Computational notebook: a three-helix minibinder against a methyltransferase DNA-binding domain

The target is the methylated-DNA-[protein]-cysteine S-methyltransferase DNA binding domain-containing protein from Terriglobia, possibly one domain of a longer chain. The binder is an 85-residue helical minibinder.

Target sequence: MSWLPVFRLVKRIPRGRVITYGDVARALRLPGGARSAGRAMAACPSGKGIPWYRVVGAGGRLLIREPYASLQRQLLRADGVTFLGARIDLKQHAWKITSARRKR
Starting binder sequence: GKKKVKKALEIFKSFMSAALKYAKRGEEERAKEYHDVAENFFQAYVRRLRERGRKEGIKEFEKQWRKFKKALKKIRKKIRRKRRR

This is the structural model for those sequences.
């Protein structure tokens, strides 16, 4: 399936850390950029333990619609992620994706 | 600990309550959205509890999920009967 590399990368995001859709797209050179990363997250199979909710918008914004934004917020809070108003504190919680590209 | 699990359970119940509310009103699309949200929260949070060995919390989440499924099944049966009349 064309989204498997995205799911493999997302599985590696540690609890308490996040990355952006843009970061995913850059790391995997996705055609269509951040929008393709968003489509991959929307297509993420349930019950497989893929932490799709750890992928967020630029600046730490939650971009998906309710009620799914509330789901994402609560799962991130359960991971110990801190919010500064409506945005995630990226200084504290951003994941450095360079380790995901080491195999190349 | 116990305080975080209690808060998570309240959030879980709120998603399930919304699903039941919309199902009772015949708003099937919204009911399905909240059902999906509740199921996602259940699976993700139970996985977290399992990784940390929190068996009591898992049992409580499973109990609430079973109650929710029973309640939803009853609602769907009532709607089916009304549509046949």
């Amino acid at each position: 399936m064309s989204w498997l590399p995205v799911f493999r990368l997302v599985k590696r995001i540690p609890r308490g850390r996040v990355i952006t859709y843009g970061d995913v797209a850059r790391a995997l050179r996705l055609p269509g950029g951040a929008r393709s990363a968003g489509r991959a997250m929307a297509a993420c199979p349930s019950g497989k333990g893929i932490p799709w909710y750890r992928v967020v918008g630029a600046g730490g914004r939650l971009l998906i619609r309710e009620p799914y934004a509330s789901l994402q917020r609560q799962l991130l809070r359960a991971d110990g992620v801190t919010f500064l108003g409506a945005r995630i504190d990226l200084k504290q919680h951003a994941w450095k994706i360079t380790s995901a590209r080491r195999k190349r | 600990g116990k305080k975080k699990v209690k808060k998570a359970l309240e959030i879980f119940k709120s998603f399930m309550s919304a699903a039941l509310k919309y199902a009772k009103r015949g708003e099937e699309e919204r009911a399905k959205e909240y059902h999906d949200v509740a199921e996602n929260f259940f699976q993700a949070y139970v996985r977290r509890l399992r990784e940390r060995g929190r068996k009591e919390g898992i049992k409580e989440f499973e109990k609430q999920w079973r109650k929710f499924k029973k309640a939803l099944k009853k609602i769907r049966k009532k709607i089916r009967r009304k549509r046949r009349r």

Every structure and every outcome below is a model's computed view of the interface, not a laboratory measurement. Whether any of these designs really binds is unknown.

The site on the target is mostly a helical surface: P67, Y68, S70, L71, Q74, L75 and A78, with W52 and Y53 nearby. Loop residues R15, S46, G47, K48, G49 and R65 border it. The binder covers this surface mainly with its helix 2. V37 lies against P67, Y68 and L71, and F41 lies against L71, Q74 and L75. Helix 1 adds I11 against Q74 and F15 against S70. Polar contacts surround this core: binder D36 hydrogen-bonds to Y68, the Q43 side chain to the backbone of G47, and E51 forms a salt bridge with R15. Binder R48 and R52 both sit near R15, which carries the same positive charge.

1. The first variant combines E33M, F41L and E51Q, all on binder helix 2. In the starting design E33 rests on P67, F41 covers L71, Q74 and L75, and E51 pairs with R15. The variant is predicted to destabilize the complex strongly, so the start remains the best design so far. M33 adds contact with Y68, but L41 keeps only L71, and Q51 has little contact left with R15. The contacts of A44 with L75 and R47 with G49 also disappear. Leucine's smaller side chain probably covers less of the target than phenylalanine did, though the three edits cannot be separated.

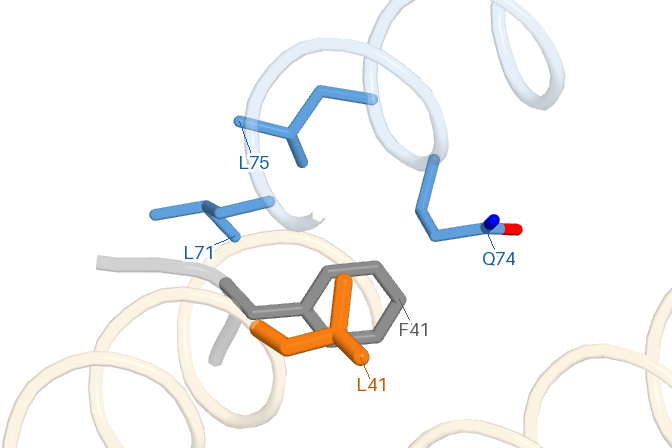
Close-up of the F41L edit, with the old side chain in gray, the new one in orange and target residues L71, Q74 and L75 in blue. Dashes in these pictures mark polar contacts in a single prediction; a bond that most other predictions lack is treated as absent in the text.

2. This variant carries V37A and R48Y. V37 touches P67, Y68 and L71; the R48 side chain hydrogen-bonds to the backbone of A78 while sitting close to the like-charged R15. Computed binding goes down by a large margin, and the starting design stays in place. The model does not settle on a placement for either new residue, so no new contacts can be read. Alanine offers much less nonpolar surface than valine, which may be part of the loss.

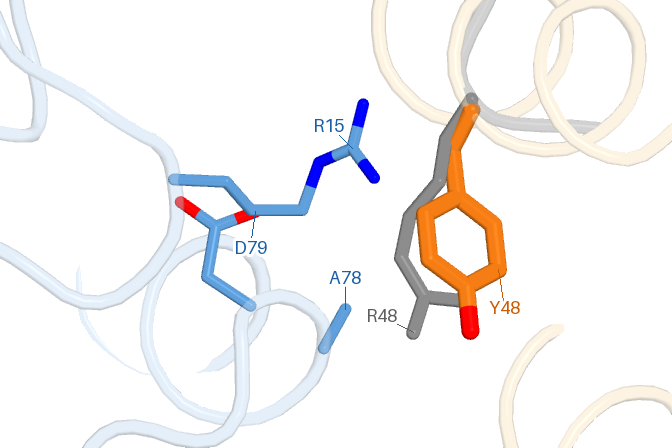
Close-up of the R48Y edit laid onto the earlier design's pose, with target residues R15, A78 and D79.

3. Q43E and Y45R come next. The Q43 side chain hydrogen-bonds to the backbone of G47, and Y45 lies against A78. Affinity is expected to fall greatly, and neither edit is kept. The positions of E43 and R45 are too uncertain to interpret. One plausible factor is that arginine puts a charge where an aromatic ring had rested on the small, nonpolar A78.

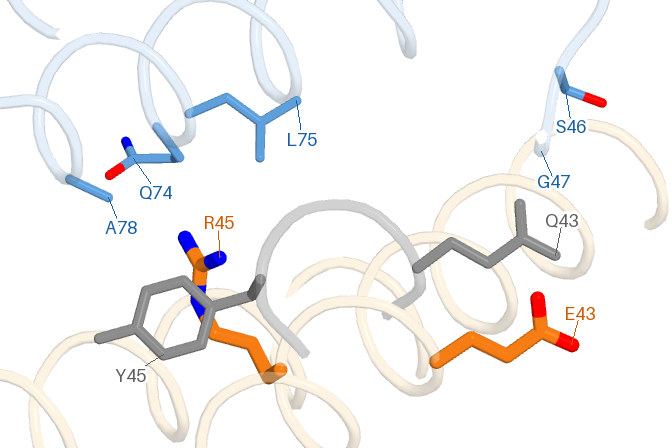
Close-up of the Y45R and Q43E edits, with target residues S46, G47, Q74, L75 and A78.

4. Three edits are made together: F15A on helix 1, and N40K and R52Y on helix 2. F15 rests on S70, N40 on L71, and R52 is near R15 without a favorable contact. The complex is predicted to be strongly destabilized, and the best design so far is unchanged. The modelled interface is too unsure to show what replaces the old contacts. F15A removes most of a large nonpolar side chain, a likely but unproven contributor.

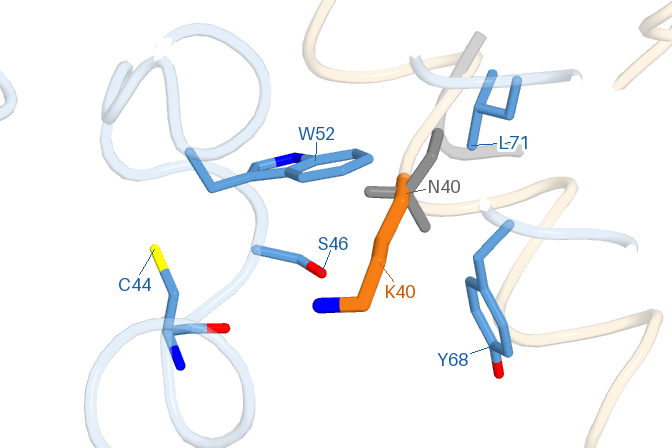
Close-up of the N40K edit, with target residues C44, S46, W52, Y68 and L71.

5. F15W is paired with R52Y. Again F15 starts on S70, and R52 starts close to the like-charged R15. This variant is expected to reduce affinity, by a clear but not extreme amount, and the start is retained. W15 now reaches S70, L71 and Q74, and Y52 hydrogen-bonds to R15, while R47 loses G49. On paper the contacts look richer, so they do not explain the drop.

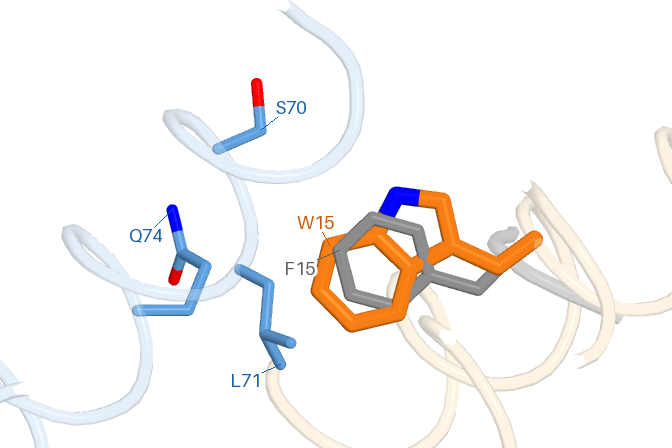
Close-up of the F15W edit, with target residues S70, L71 and Q74.

6. The edits are E28D, E33Q and V37A. E28 has no steady contact with the target, E33 rests on P67, and V37 touches P67, Y68 and L71. Computed binding falls sharply, leaving the starting design as the reference. None of the three new side chains is placed reliably. As in variant 2, a smaller nonpolar surface at position 37 is a reasonable suspect, but the other edits share the result.

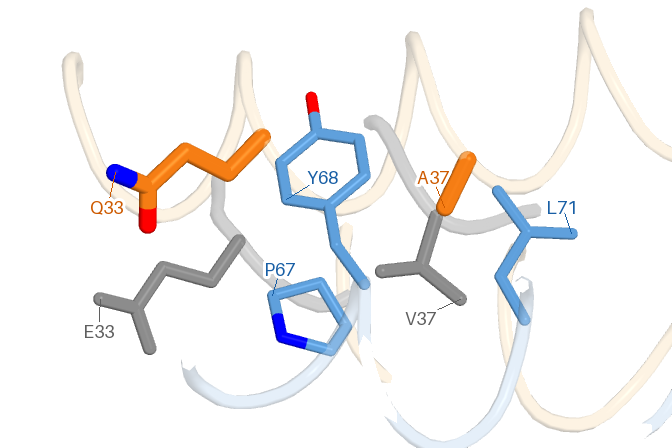
Close-up of the E33Q and V37A edits, with target residues P67, Y68 and L71.

7. F41W, R47Q and E51M are tried at once. F41 covers L71, Q74 and L75, R47 lies on G49, and E51 holds its salt bridge with R15. The result is a large predicted destabilization, and no edit carries forward. W41 keeps all three of the phenylalanine's contacts, but Q47 and M51 hold nothing steadily, and A44 loses L75. Methionine has no charge to pair with R15, which may account for some of the loss.

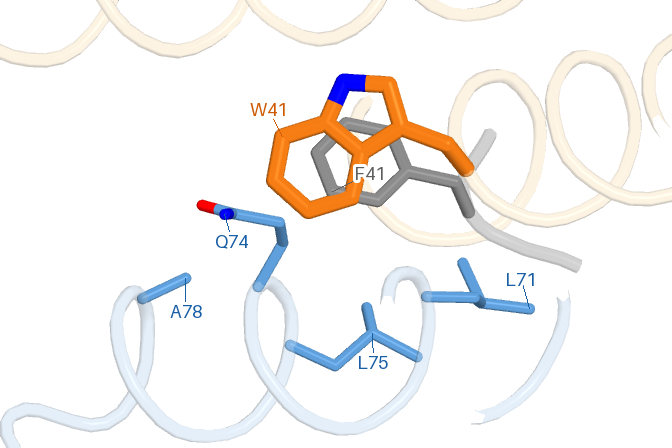
Close-up of the F41W edit, with target residues L71, Q74, L75 and A78.

8. Here I11F on helix 1 accompanies R48Q on helix 2. I11 rests on Q74; the R48 side chain hydrogen-bonds to the backbone of A78, near R15. The variant is predicted to destabilize the complex, though less severely than many, and the start still stands. F11 keeps Q74, while Q48 exchanges the A78 bond for one to D79. These contacts give no clear reason for the decline.

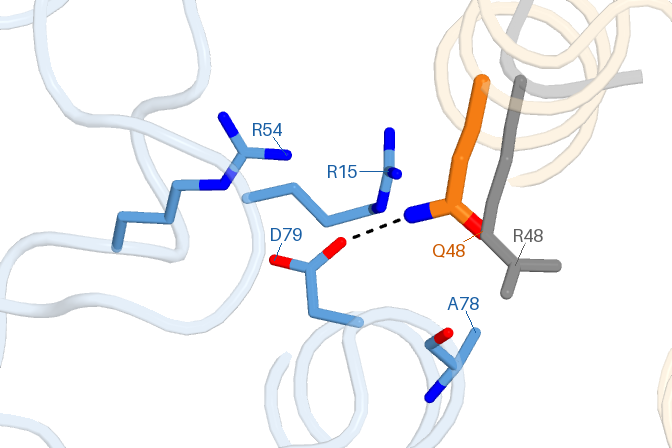
Close-up of the R48Q edit, with target residues R15, R54, A78 and D79.

9. E33Q returns, now with N40Q. E33 lies on P67 and N40 on L71. Computed binding goes up, and both edits become part of the best design so far. Q33 retains P67. Q40 keeps L71, adds S46 and hydrogen-bonds to W52. The longer, still neutral glutamine probably lets position 40 combine nonpolar and polar contact, although the share owed to each edit is unknown.

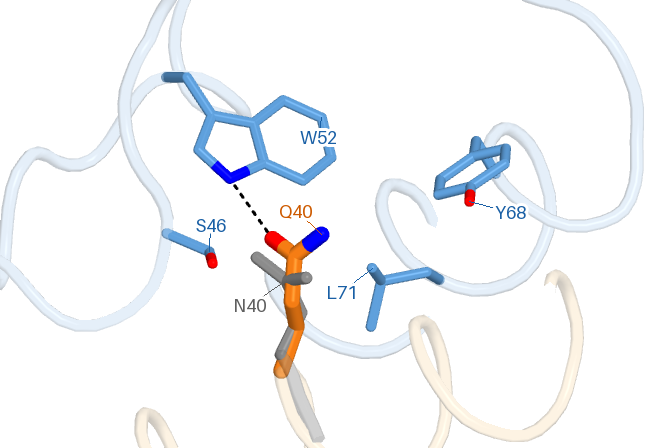
Close-up of the N40Q edit, with target residues S46, W52, Y68 and L71.

10. From this updated design, the edits are Q33L, Y34Q and F41L. Q33 and Y34 both rest on P67, and F41 spans L71, Q74 and L75. The complex is expected to lose much of its affinity, so the design from variant 9 is kept. L33 gains Y68 and Q34 keeps P67, but L41 no longer touches Q74, and A44 loses L75. R47 and R48 also move close to the like-charged R15 and R54. The smaller leucine at 41 may again leave the surface less well covered.

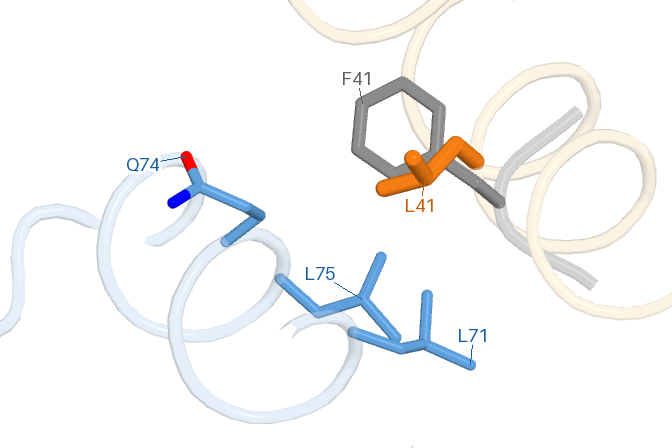
Close-up of the F41L edit, with target residues L71, Q74 and L75.

11. D36L, Q40D and R48Q are combined. D36 hydrogen-bonds to Y68 and lies against it; Q40 touches S46 and L71 and hydrogen-bonds to W52. R48 now has a salt bridge with D79 and contacts with R15 and A78, including a side-chain hydrogen bond to the A78 backbone. Computed binding drops steeply, and the best design so far holds. The new side chains have no dependable placement. Leucine cannot hydrogen-bond to Y68 through its side chain, one possible cost among several.

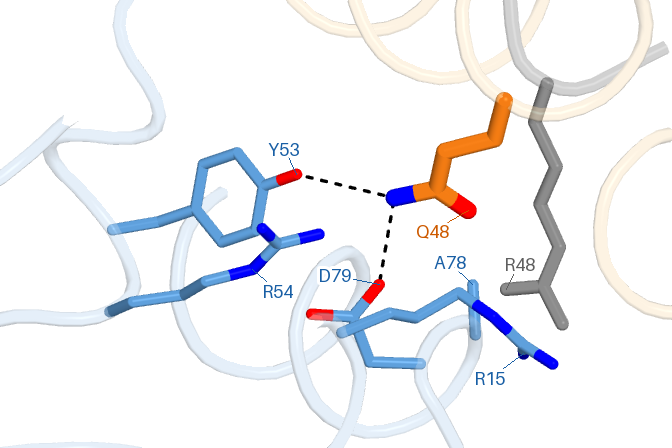
Close-up of the R48Q edit, with target residues R15, Y53, R54, A78 and D79.

12. The set is Y34R, F41W and E51N. Y34 lies on P67, F41 on L71, Q74 and L75, and E51 pairs with R15. A large loss of stability is predicted, and all three edits are dropped. The new contacts are not resolved with any certainty. Asparagine is neutral, so it cannot replace the glutamate's charge pairing with R15; that may matter here.

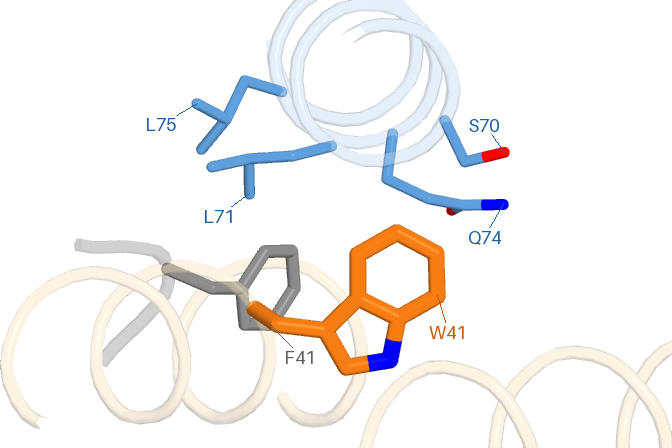
Close-up of the F41W edit, with target residues S70, L71, Q74 and L75.

13. Y34R appears again, with Q40F and R48W. Y34 rests on P67, Q40 touches S46 and L71 and bonds to W52, and R48 holds D79 and A78 beside R15. The variant is expected to reduce affinity greatly, and the reference does not change. No trustworthy new contacts emerge. Phenylalanine's side chain cannot make the hydrogen bond that glutamine makes to W52, a plausible part of the penalty.

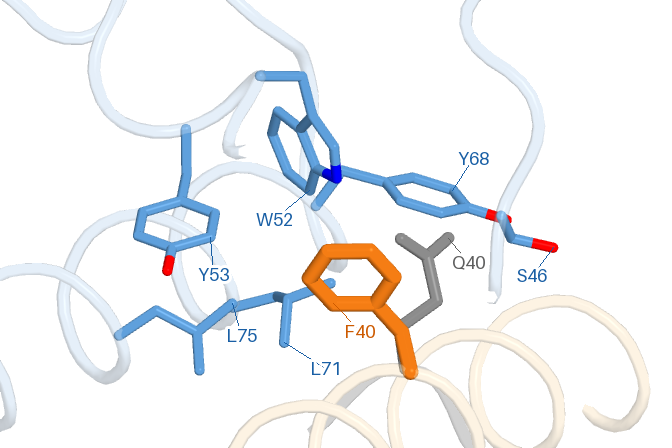
Close-up of the Q40F edit laid onto the earlier design's pose, with target residues S46, W52, Y53, Y68, L71 and L75.

14. F41Y, A44V and Y45N alter three neighbors on helix 2. F41 covers L71, Q74 and L75, A44 touches L75, and Y45 touches A78. Computed binding is essentially unchanged, and the edits are not adopted. Y41 keeps L71 and L75, V44 keeps L75, and N45 has no steady contact. R48 leaves A78, hydrogen-bonds to Y53 and comes near the like-charged R54. Retained nonpolar contact at 41 and 44 may offset the losses.

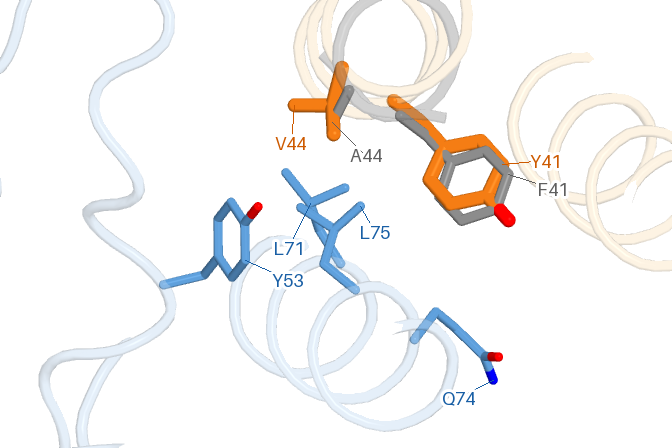
Close-up of the F41Y and A44V edits, with target residues Y53, L71, Q74 and L75.

15. K7R, E27Y and R48L are introduced together. K7 and E27 have no steady target contact, whereas R48 touches R15 and A78, bonds to the A78 backbone and pairs with D79. This variant is predicted to stabilize the complex, and all three edits are carried forward. R7 and Y27 still touch nothing steadily. L48 gives up the polar contacts but stays against R15 and A78. Leucine probably helps by removing a positive charge near R15 while keeping nonpolar contact, though the other two edits may contribute.

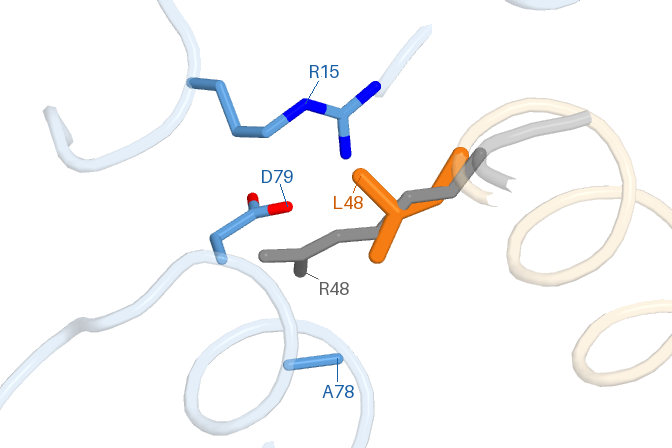
Close-up of the R48L edit, with target residues R15, A78 and D79.

16. On that design, the edits are F15Q, V37Y and A44W. F15 rests on S70, V37 on P67, Y68 and L71, and A44 on L75. Affinity is expected to fall by a large amount, and the best design so far remains that of variant 15. The model gives no reliable arrangement for the new residues. Tryptophan is far bulkier than alanine and may not fit at position 44.

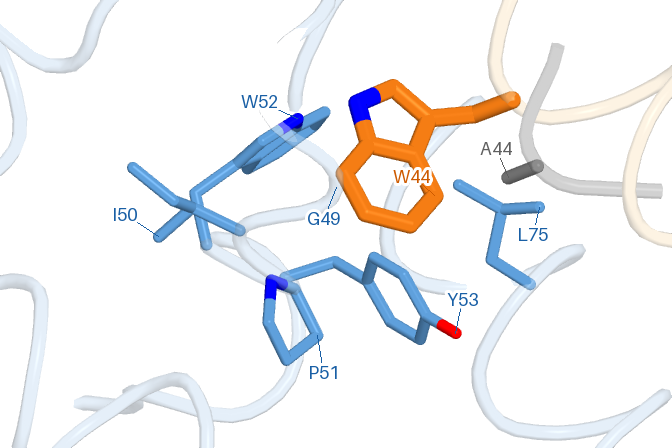
Close-up of the A44W edit, with target residues G49, I50, P51, W52, Y53 and L75.

17. Q33H, Y45F and E51S are tested as a group. Q33 touches P67 and Y68, Y45 touches A78, and E51 keeps its salt bridge with R15. The complex is predicted to be much less stable, so nothing is carried over. The replacement contacts remain unclear. Serine is short and uncharged and cannot form the salt bridge, which could explain part of the fall.

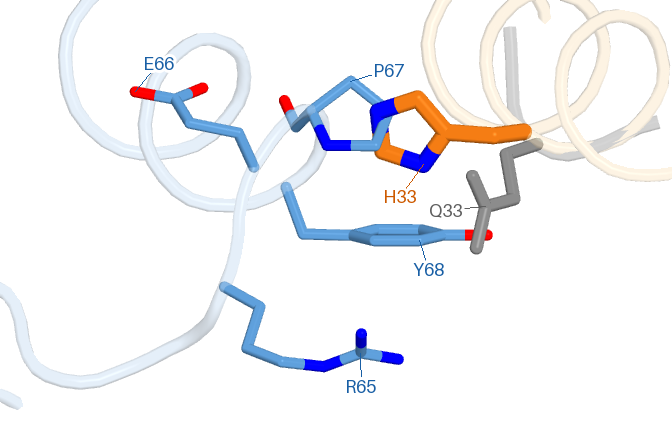
Close-up of the Q33H edit laid onto the earlier design's pose, with target residues R65, E66, P67 and Y68.

18. F41I and Q43I place two isoleucines on helix 2. F41 covers L71, Q74 and L75, and the Q43 side chain hydrogen-bonds to the backbone of G47. Computed binding goes down plainly, and neither edit is kept. I41 loses L75, and I43 has no steady contact. D36 loses Y68 and A44 loses L75, despite new contacts from K4, F15 and Y45. Isoleucine's nonpolar side chain cannot replace the bond to G47, a likely contributor.

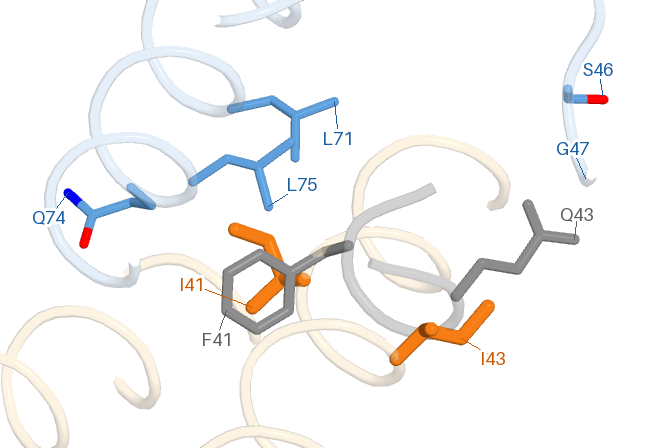
Close-up of the F41I and Q43I edits, with target residues S46, G47, L71, Q74 and L75.

The overall best is the design from variant 15. It carries K7R, E27Y, E33Q, N40Q and R48L, and its predicted binding is far better than the start's.

Final binder sequence: GKKKVKRALEIFKSFMSAALKYAKRGYEERAKQYHDVAEQFFQAYVRLLRERGRKEGIKEFEKQWRKFKKALKKIRKKIRRKRRR

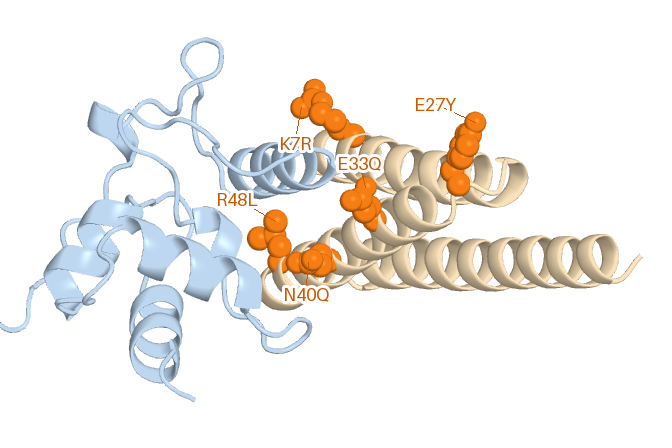
The whole final complex, with the target in pale blue, the binder in pale orange and the side chains that differ from the start shown as orange spheres.

What this target wants from a binder, as far as the predictions favor, is a nonpolar helix face edged with well-matched polar groups. V37 and F41 carry the center, over P67, Y68, L71, Q74 and L75. Valine is the best choice seen at 37; alanine and tyrosine appear only in losing combinations. At 41 the predictions favor an aromatic ring: phenylalanine is retained, tyrosine is tolerated in one combination, and leucine and isoleucine accompany losses. Tryptophan also loses, but always alongside a change at E51. Position 44 calls for a small side chain against L75, since valine is tolerated and tryptophan falls in a failing set.

Around that center, a neutral glutamine at 40 suits L71 and W52, while lysine, aspartate and phenylalanine all fall in losing sets. Glutamine at 33 sits in the best design, but it also appears in a losing set with V37A, so its own value is unsettled. Keeping D36 near Y68, Q43 near G47 and E51 opposite R15 is the safer course. Every replacement of E51 coincides with a large predicted loss, though never alone.

Near R15 and A78, leucine at 48 is favored over arginine, with the caveat that it arrived with two other edits. Removing the positive charge is not enough by itself, because glutamine, tyrosine and tryptophan at 48 all appear in losing variants. On helix 1, I11 and F15 are best left alone: no replacement there accompanies a gain. The main things to avoid are shrinking the nonpolar center, crowding position 44 and giving up the negative charge that faces R15.